The starting design is a 79-residue helical minibinder that lays its first two helices against its target, a DUF6624 domain-containing protein from Actinomycetes. Every structure and outcome here is computed, with binding judged from predicted complexes rather than measured.

Target sequence: MAQHADQDLPFQLHALQLLTAAVEAGEALPRHFAYLTDRCQVAQQQEQTYGTQYFDNNKGYYGPRPIADPDRLDERRATVGLGPHAEYDAEIRARYGYPPATSEETGR

Starting binder: SYEKEFAKKFVEKSKSMSDFEFEDLVDKIEKYMSDFAKAVSNNPNLTEEEVEKYFSELGDALIAGDDEKLKELLKIVSQ

Backbone model:
Amino acid sequence: MAQHADQDLPFQLHALQLLTAAVEAGEALPRHFAYLTDRCQVAQQQEQTYGTQYFDNNKGYYGPRPIADPDRLDERRATVGLGPHAEYDAEIRARYGYPPATSEETGR
Amino acid sequence: SYEKEFAKKFVEKSKSMSDFEFEDLVDKIEKYMSDFAKAVSNNPNLTEEEVEKYFSELGDALIAGDDEKLKELLKIVSQ
Repeated sequence: MAQHADQDLPFQLHALQLLTAAVEAGEALPRHFAYLTDRCQVAQQQEQTYGTQYFDNNKGYYGPRPIADPDRLDERRATVGLGPHAEYDAEIRARYGYPPATSEETGR
Repeated sequence: SYEKEFAKKFVEKSKSMSDFEFEDLVDKIEKYMSDFAKAVSNNPNLTEEEVEKYFSELGDALIAGDDEKLKELLKIVSQ
């Protein structure tokens, strides 16, 4: 159902075009391109490339939305200047007041 | 257009932001642009020129981080 749950998608696509050009010109950070790419993919109900977008399902899950080809995730992240996903996961959980994934998932 | 000018200001501001500051700004942009567009489309009393003016003001408030102006603008276009 593409019935506009993502009504700000034209902005995201336009911003991604301009940010991509700025990154290619050395005027913006490649990892910001990665965040915006993932946002566009999530808004289009696609798997995300860089694993930056998280959600809380209000039923005990906090974690990334679906990620494309997770076995090569850190390779893709490195190409845009992002660090290992595990470090990002710890950072975003701490930032928003969630415990580390291992202590949350199985009592570990 | 106001969209092109806003996108340029956004990219310039992004150059000095941390990753989480960048994400927080994008969250706020998505929220306000979506809510604003809906309110404008539901308000038959706004002229095209007023819509452009208010979107331009919204963009400036987003870049400046002016939360009170953001709320004021949304209220104005929702009337």

Helix 1 of the binder covers the target's Phe11, His14, Leu18 and Leu19. On helix 2, Phe20 and Phe22 meet separate aromatic patches, while acidic side chains pair with the target's Arg31, Arg39 and Arg95. Each mutant is built on and compared with the best design so far, the template. Mutations carry forward only when a mutant becomes the new template.

## Mutant 1: Phe6 and Phe22

Valine goes in place of Phe6, which touches the target's Phe11, and asparagine in place of Phe22, which rests against its His32 and Tyr35. The predicted outcome is a large loss of binding. No reliable pose emerges, and losing either ring could be responsible.

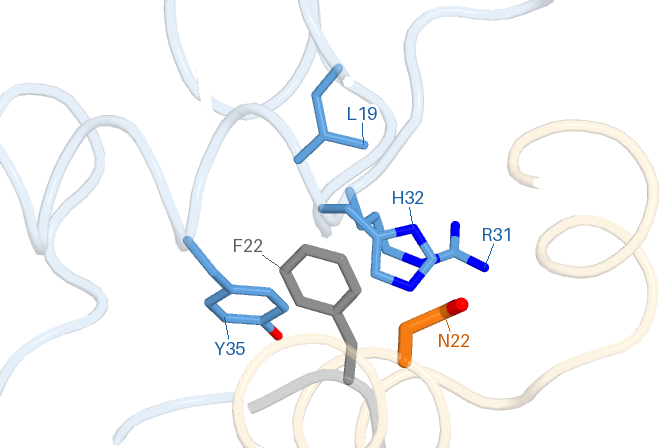
Asparagine (orange) in place of Phe22 (gray), with the target's Leu19, Arg31, His32 and Tyr35 in blue. Here and below, any dashes link polar atoms that lie close in one sampled model; the text follows the consensus of the predictions, so the two can differ.

## Mutant 2: Phe22 and Glu30

Alanine in place of Phe22 comes with lysine in place of Glu30, which hydrogen-bonds to the target's Gln12 and forms a salt bridge with its Arg39. Incorporating both is expected to reduce affinity sharply. The binder cannot be placed with confidence; lost ring packing and repulsion from Arg39 are both plausible causes.

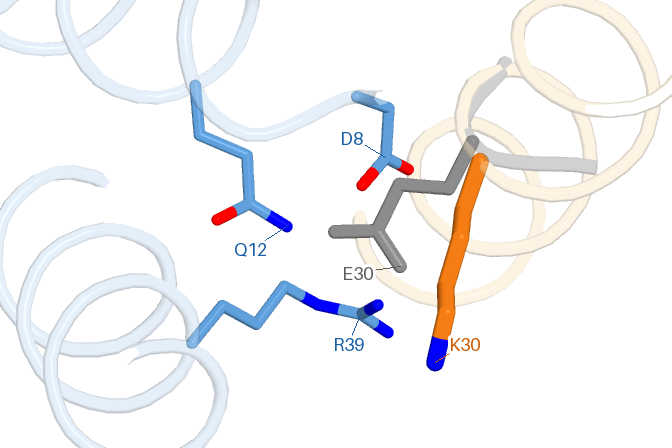
Lysine in place of Glu30, overlaid on the template's pose near the target's Asp8, Gln12 and Arg39.

## Mutant 3: Phe22 and Ile29

Here glutamine stands in place of Phe22, and tyrosine in place of Ile29, a contact for the target's Phe11. Introduced into this binder, the pair is a major setback for predicted binding. With the pose uncertain, the polar amide's effect cannot be separated from the bulky tyrosine's.

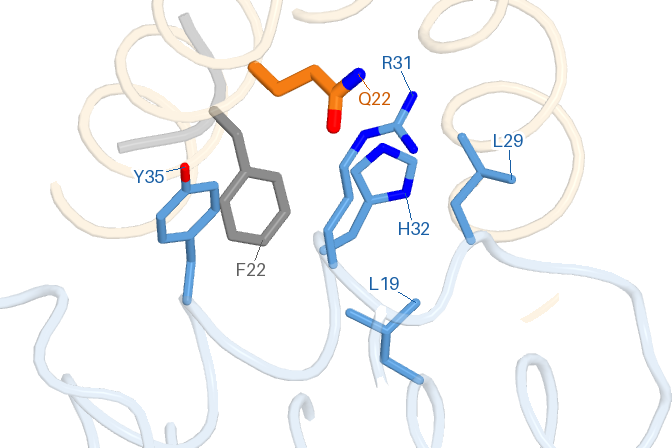
Glutamine in place of Phe22, beside the target's Leu19, His32 and Tyr35.

## Mutant 4: Ala7 and Phe22

Tyrosine goes in place of Ala7, which sits against the target's Leu18, and glutamate in place of Phe22. With these, the modelled binder holds the target far less firmly. It finds no convincing position, perhaps because tyrosine crowds helix 1 or glutamate puts charge where a ring lay.

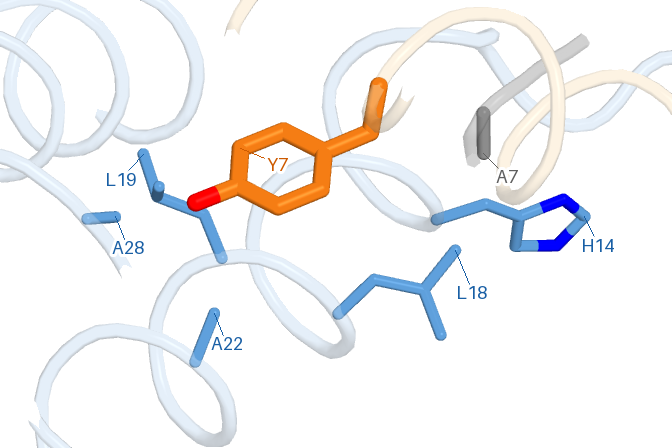
Tyrosine in place of Ala7, near the target's His14, Leu18, Leu19 and Ala22.

## Mutant 5: Phe20 and Val26

Glutamate appears in place of both Phe20, which lies against the target's Tyr88, Glu91, Ile92 and Arg95, and Val26, which touches its Arg39. The computed affinity roughly equals that of the template, which stays.

Glu20 makes no lasting contact, and the binder's Glu23 loses its hydrogen bond to the target's Gln53. Glu26 still touches Arg39 and adds a hydrogen bond to the target's Gln12. Either Phe20 matters less than its contacts suggest, or Glu26 compensates.

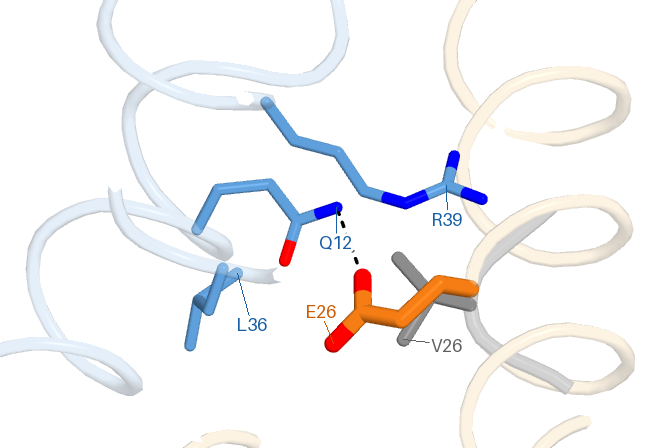
Glutamate in place of Val26, with the target's Gln12, Leu36 and Arg39.

## Mutant 6: Val11 and Phe22

Tryptophan in place of Val11, which meets the target's Leu18 and Leu19, joins asparagine in place of Phe22. The outcome is a steep loss of predicted binding, with no dependable pose. Tryptophan may be too large, but the missing Phe22 ring is common to every failure so far.

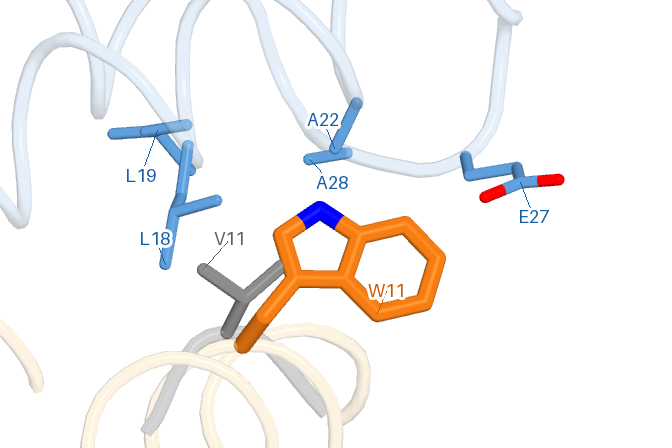
Tryptophan in place of Val11, overlaid on the template's pose near the target's Leu18, Leu19 and Ala22.

## Mutant 7: Phe20 and Phe22

Leucine goes in place of both Phe20 and Phe22, the rings facing the target's Tyr88 and Tyr35 respectively. Incorporating them is predicted to cut affinity heavily. The pose is unresolved, hinting that hydrophobicity alone is insufficient at one or both sites.

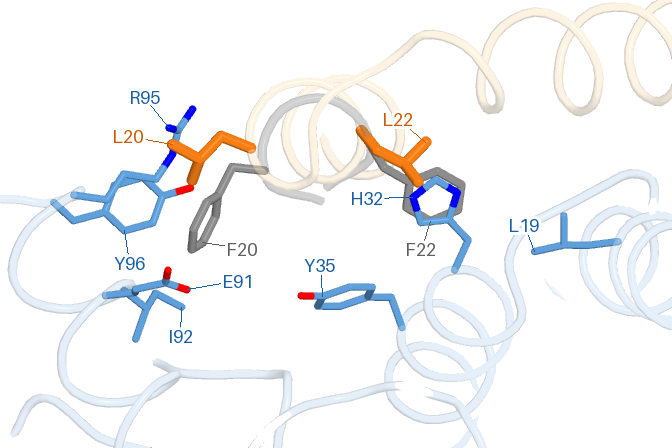
Leucines in place of Phe20 and Phe22, overlaid on the template's pose by the target's His32, Tyr35, Ile92 and Arg95.

## Mutant 8: Phe22 and Glu30

Leucine in place of Phe22 is paired with phenylalanine in place of Glu30, the partner of the target's Gln12 and Arg39. Together they are a severe setback for modelled binding. There is no trustworthy pose to inspect, but a ring at position 30 apparently cannot make up for the one removed.

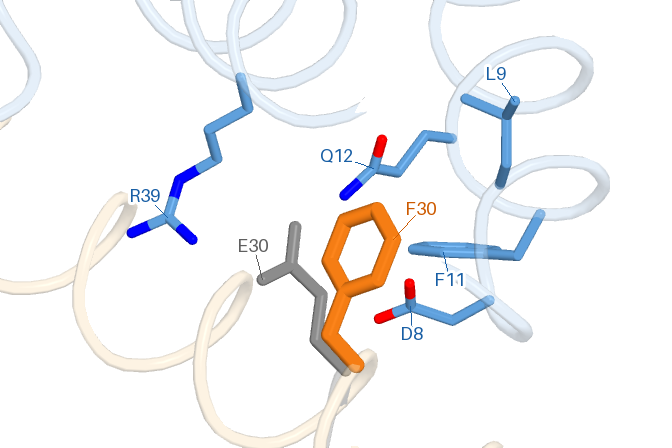
Phenylalanine in place of Glu30, overlaid on the template's pose near the target's Phe11, Gln12 and Arg39.

## Mutant 9: Phe22 and Asp27

Isoleucine goes in place of Phe22, and lysine in place of Asp27, which forms a salt bridge with the target's Arg39. The binder is predicted to hold the target much more loosely, in no clear orientation. Facing arginine with a positive charge may compound the loss of the ring.

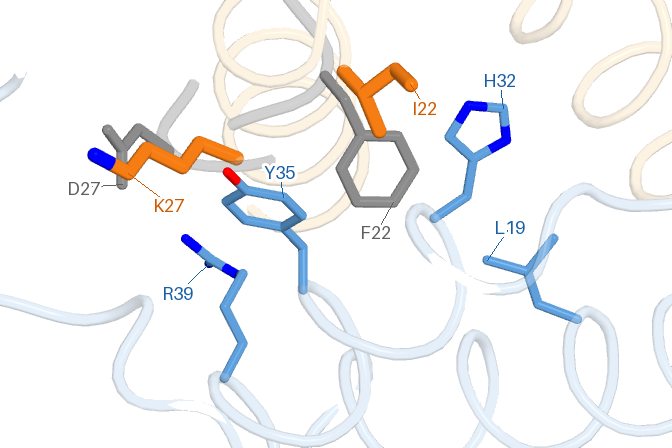
Isoleucine in place of Phe22 and lysine in place of Asp27, with the target's His32, Tyr35 and Arg39.

## Mutant 10: Glu30 and Ser34

Leucine goes in place of Glu30, which bonds with the target's Gln12 and Arg39, and isoleucine in place of Ser34, which only grazes its Gln7 and Asp8. The predicted affinity exceeds the template's, making this the new template.

Leu30 meets the target's Leu16, and Ile34 its Asp8, Phe11 and Gln12. The binder shifts: its Val11 moves from the target's Leu19 to Ala22, while its Val26 and Ile29 reach the target's Leu36 and Leu19 respectively. Broader nonpolar packing seems to outweigh the lost polar bonds.

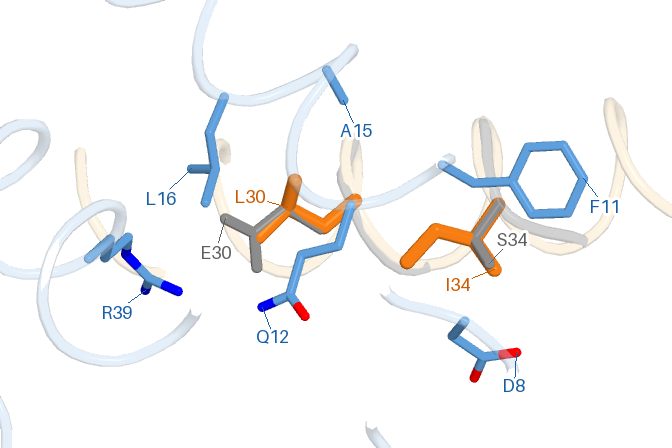
Leucine in place of Glu30 and isoleucine in place of Ser34 near the target's Phe11, Gln12 and Leu16, with the earlier binder overlaid on the mutant's pose.

## Mutant 11: Phe20 and Glu23

Isoleucine in place of Phe20 accompanies lysine in place of Glu23. That glutamate touches the target's Tyr35, hydrogen-bonds to its Gln53, and holds its Arg39 through a salt bridge and a backbone hydrogen bond. The computed outcome is a large loss of binding, leaving the pose uncertain. Since mutant 5 tolerates losing Phe20, charge reversal is the likelier cause.

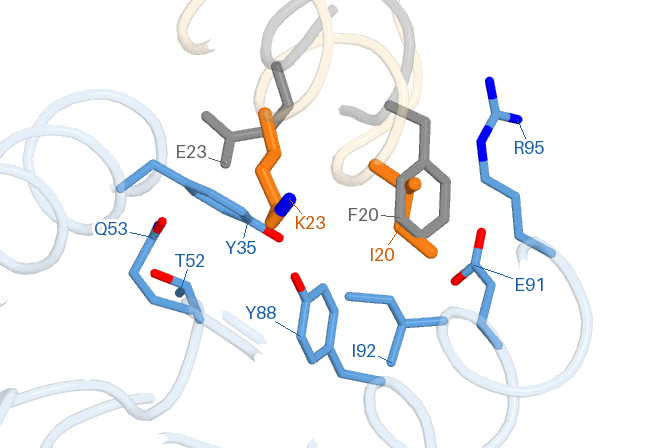
Isoleucine in place of Phe20 and lysine in place of Glu23, with the target's Tyr35, Gln53, Tyr88 and Arg95.

## Mutant 12: Ala7 and Met33

Glycine goes in place of Ala7, now just brushing the target's Ala22, and leucine in place of Met33, which rests on its Ala15. Incorporating both is expected to boost affinity, and they join the template. The contacts are unchanged and do not explain the gain.

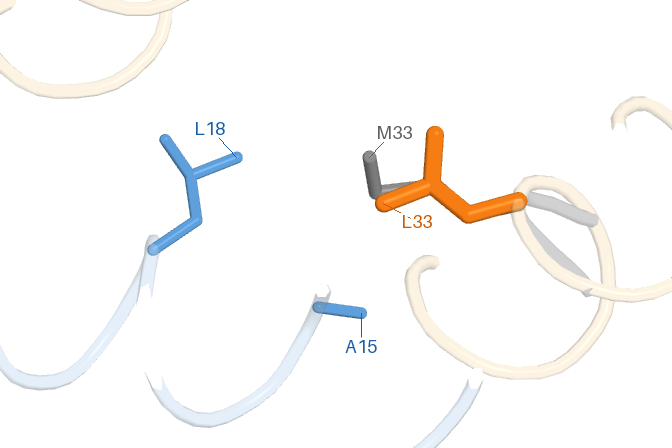
Leucine in place of Met33, beside the target's Ala15 and Leu18.

## Mutant 13: Phe20 and Phe22

Glutamate in place of Phe20 comes with leucine in place of Phe22, which now touches the target's Leu36 as well as His32 and Tyr35. The combination is a major setback for predicted binding, yielding no credible pose. Glu20 is tolerated in mutant 5, so suspicion falls on Leu22.

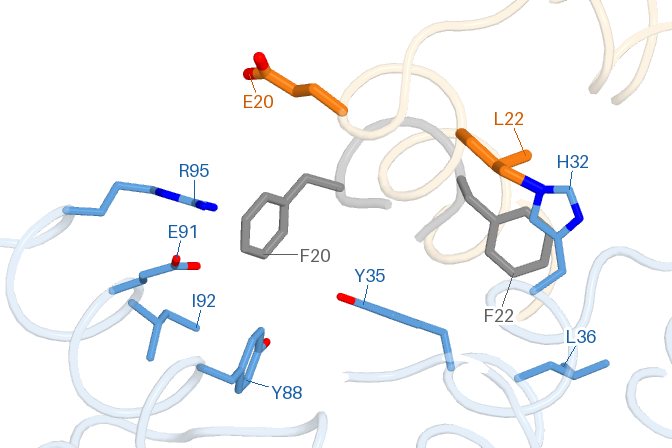
Glutamate in place of Phe20 and leucine in place of Phe22, with the target's His32, Tyr35, Tyr88 and Arg95.

## Mutant 14: Phe22 and Leu74

Leucine again stands in place of Phe22, with methionine in place of Leu74, a helix 4 residue without stable target contact. The modelled binder holds the target far less firmly, and its placement is unreliable. This comes close to isolating Phe22, whose flat ring probably fits against the target's His32 and Tyr35 in a way branched leucine cannot.

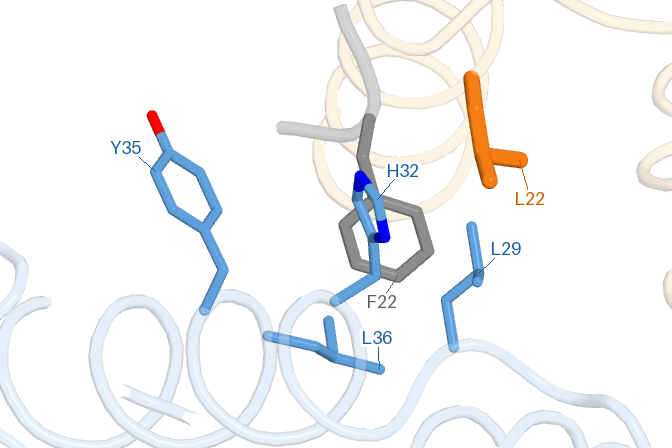
Leucine in place of Phe22, among the target's Leu29, His32, Tyr35 and Leu36.

## Mutant 15: Ile34 and Lys75

Serine returns in place of Ile34, which covers the target's Asp8, Phe11 and Gln12, and arginine goes in place of Lys75, which has no regular partner on the target. Predicted affinity about matches the template's, so neither is kept.

Ser34 only skims Asp8 and Phe11, Arg75 stays unengaged, and the binder's Glu3 and Val26 lose contacts. Its Leu30 picks up the target's Gln12, possibly compensating.

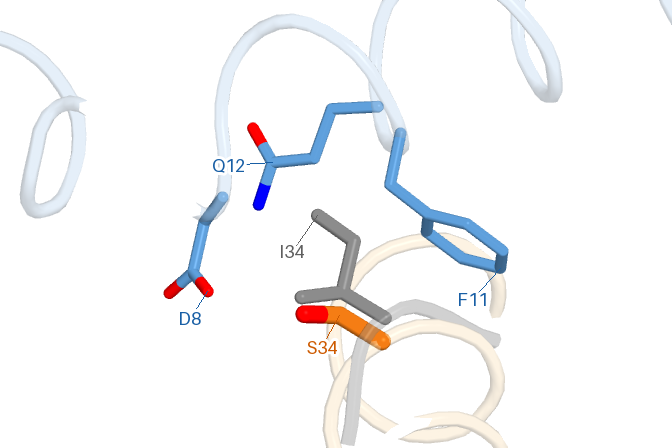
Serine in place of Ile34, with the target's Asp8, Phe11 and Gln12.

## Mutant 16: Ile34 and Lys38

Serine in place of Ile34 now comes with arginine in place of Lys38, which forms a salt bridge with the target's Asp8 and touches its Phe11. The predicted outcome is no real change in binding, and the template stands.

Arg38 keeps the salt bridge and Ser34 hydrogen-bonds to the target's Gln12, while other contacts rearrange. Ile34 again looks dispensable, suggesting that Leu30 may matter more in mutant 10.

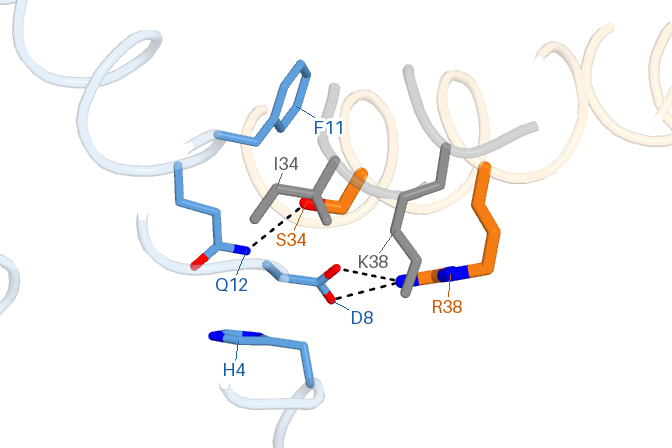
Serine in place of Ile34 and arginine in place of Lys38, near the target's Asp8, Phe11 and Gln12.

## Mutant 17: Tyr2 and Ser41

Tryptophan goes in place of Tyr2, which has no consistent target contact, and lysine in place of Ser41, which lightly touches the target's Phe11. Incorporating them is predicted to raise affinity, and both enter the template.

Trp2 reaches the target's Leu18, while Lys41 still only grazes Phe11. The larger ring covering a hydrophobic side chain is the likelier explanation, though neither mutation is tested alone.

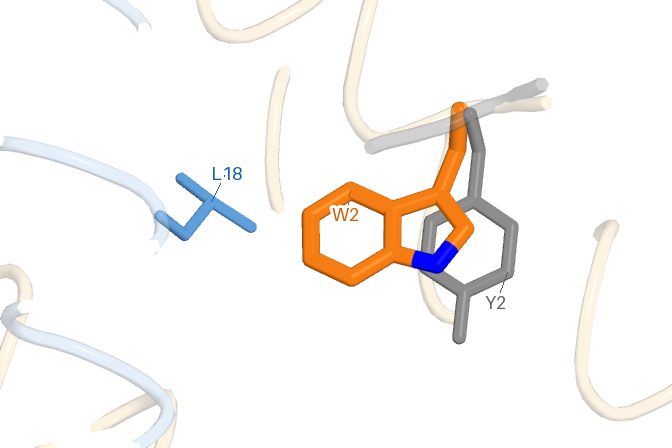
Tryptophan in place of Tyr2, beside the target's Leu18.

## Mutant 18: Glu23 and Tyr32

Glutamine goes in place of Glu23, partner to the target's Tyr35, Arg39 and Gln53, and phenylalanine in place of the binder's Tyr32, which makes no lasting target contact. The pair is a setback for computed binding.

Gln23 hydrogen-bonds to the target's Arg39, Gln53 and Tyr88 but cannot form the salt bridge. The binder's Asp24 gains a hydrogen bond to the target's Tyr96, and Phe32 remains unengaged. Extra hydrogen bonds apparently cannot replace the negative charge, consistent with mutant 11.

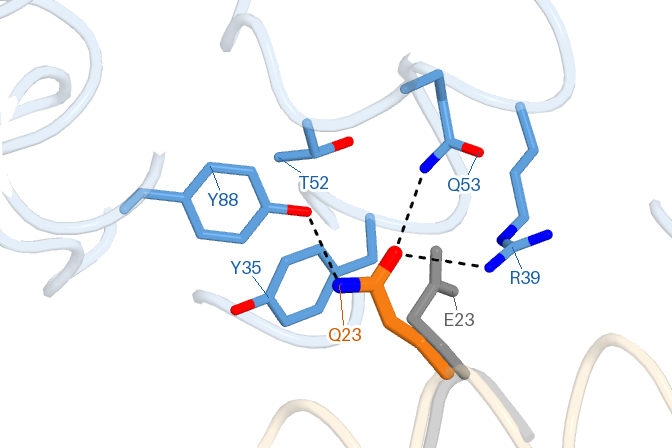
Glutamine in place of Glu23, with the target's Tyr35, Arg39, Gln53 and Tyr88.

## Mutant 19: Phe20 and Ile29

Proline goes in place of Phe20, on the patch around the target's Ile92, and valine in place of Ile29, which touches its Leu19. With these, the binder is expected to hold the target less firmly.

Pro20 reaches only the target's Arg95, whose salt bridge to the binder's Asp24 disappears. Val29 keeps its contact, but the binder's Val26 and Ile34 lose some packing. Since mutant 5 manages without the ring, proline may be disturbing the start of helix 2, though the shorter valine could contribute.

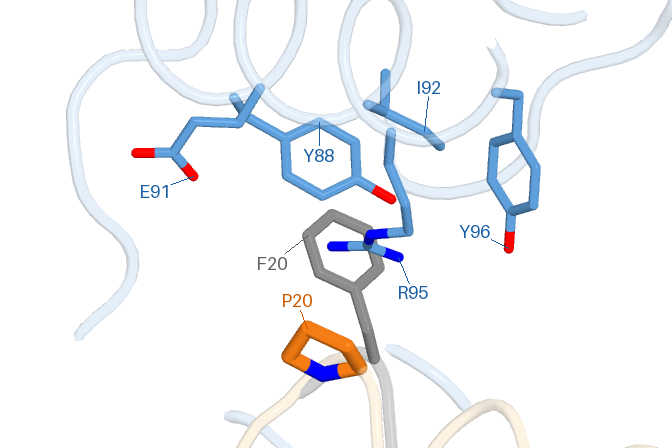
Proline in place of Phe20, near the target's Tyr88, Glu91, Ile92 and Arg95.

## What the predictions favor

The best design is mutant 17, with a confidently modelled interface and far better predicted binding than the start. It carries Trp2, Gly7, Leu30, Leu33, Ile34 and Lys41.

Final binder: SWEKEFGKKFVEKSKSMSDFEFEDLVDKILKYLIDFAKAVKNNPNLTEEEVEKYFSELGDALIAGDDEKLKELLKIVSQ

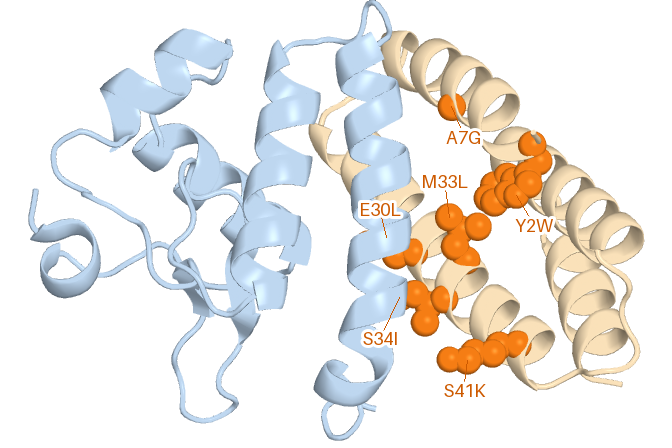
The final complex, with the target pale blue, the binder pale orange and side chains that differ from the start as orange spheres.

The predictions favor a binder anchored by helix 2, with phenylalanine at position 22 against the target's His32, Tyr35 and Leu36. Phe22 is never changed alone, but every mutant lacking it fares far worse, even with leucine or isoleucine there. Around it they favor acids: Glu23 and probably Asp27 facing the target's Arg39. The binder's Asp19 and Asp24 pair with the target's Arg31 and Arg95, though neither is varied.

Further along, they favor hydrophobic side chains, with Leu30 and Leu33 over the target's Ala15 and Leu16 patch, and Trp2 reaching from helix 1 to its Leu18. Binder positions 20 and 34 look more forgiving. The changes to avoid are removing the ring at 22, neutralizing Glu23, putting lysine opposite the target's Arg39 and, more tentatively, placing proline at 20.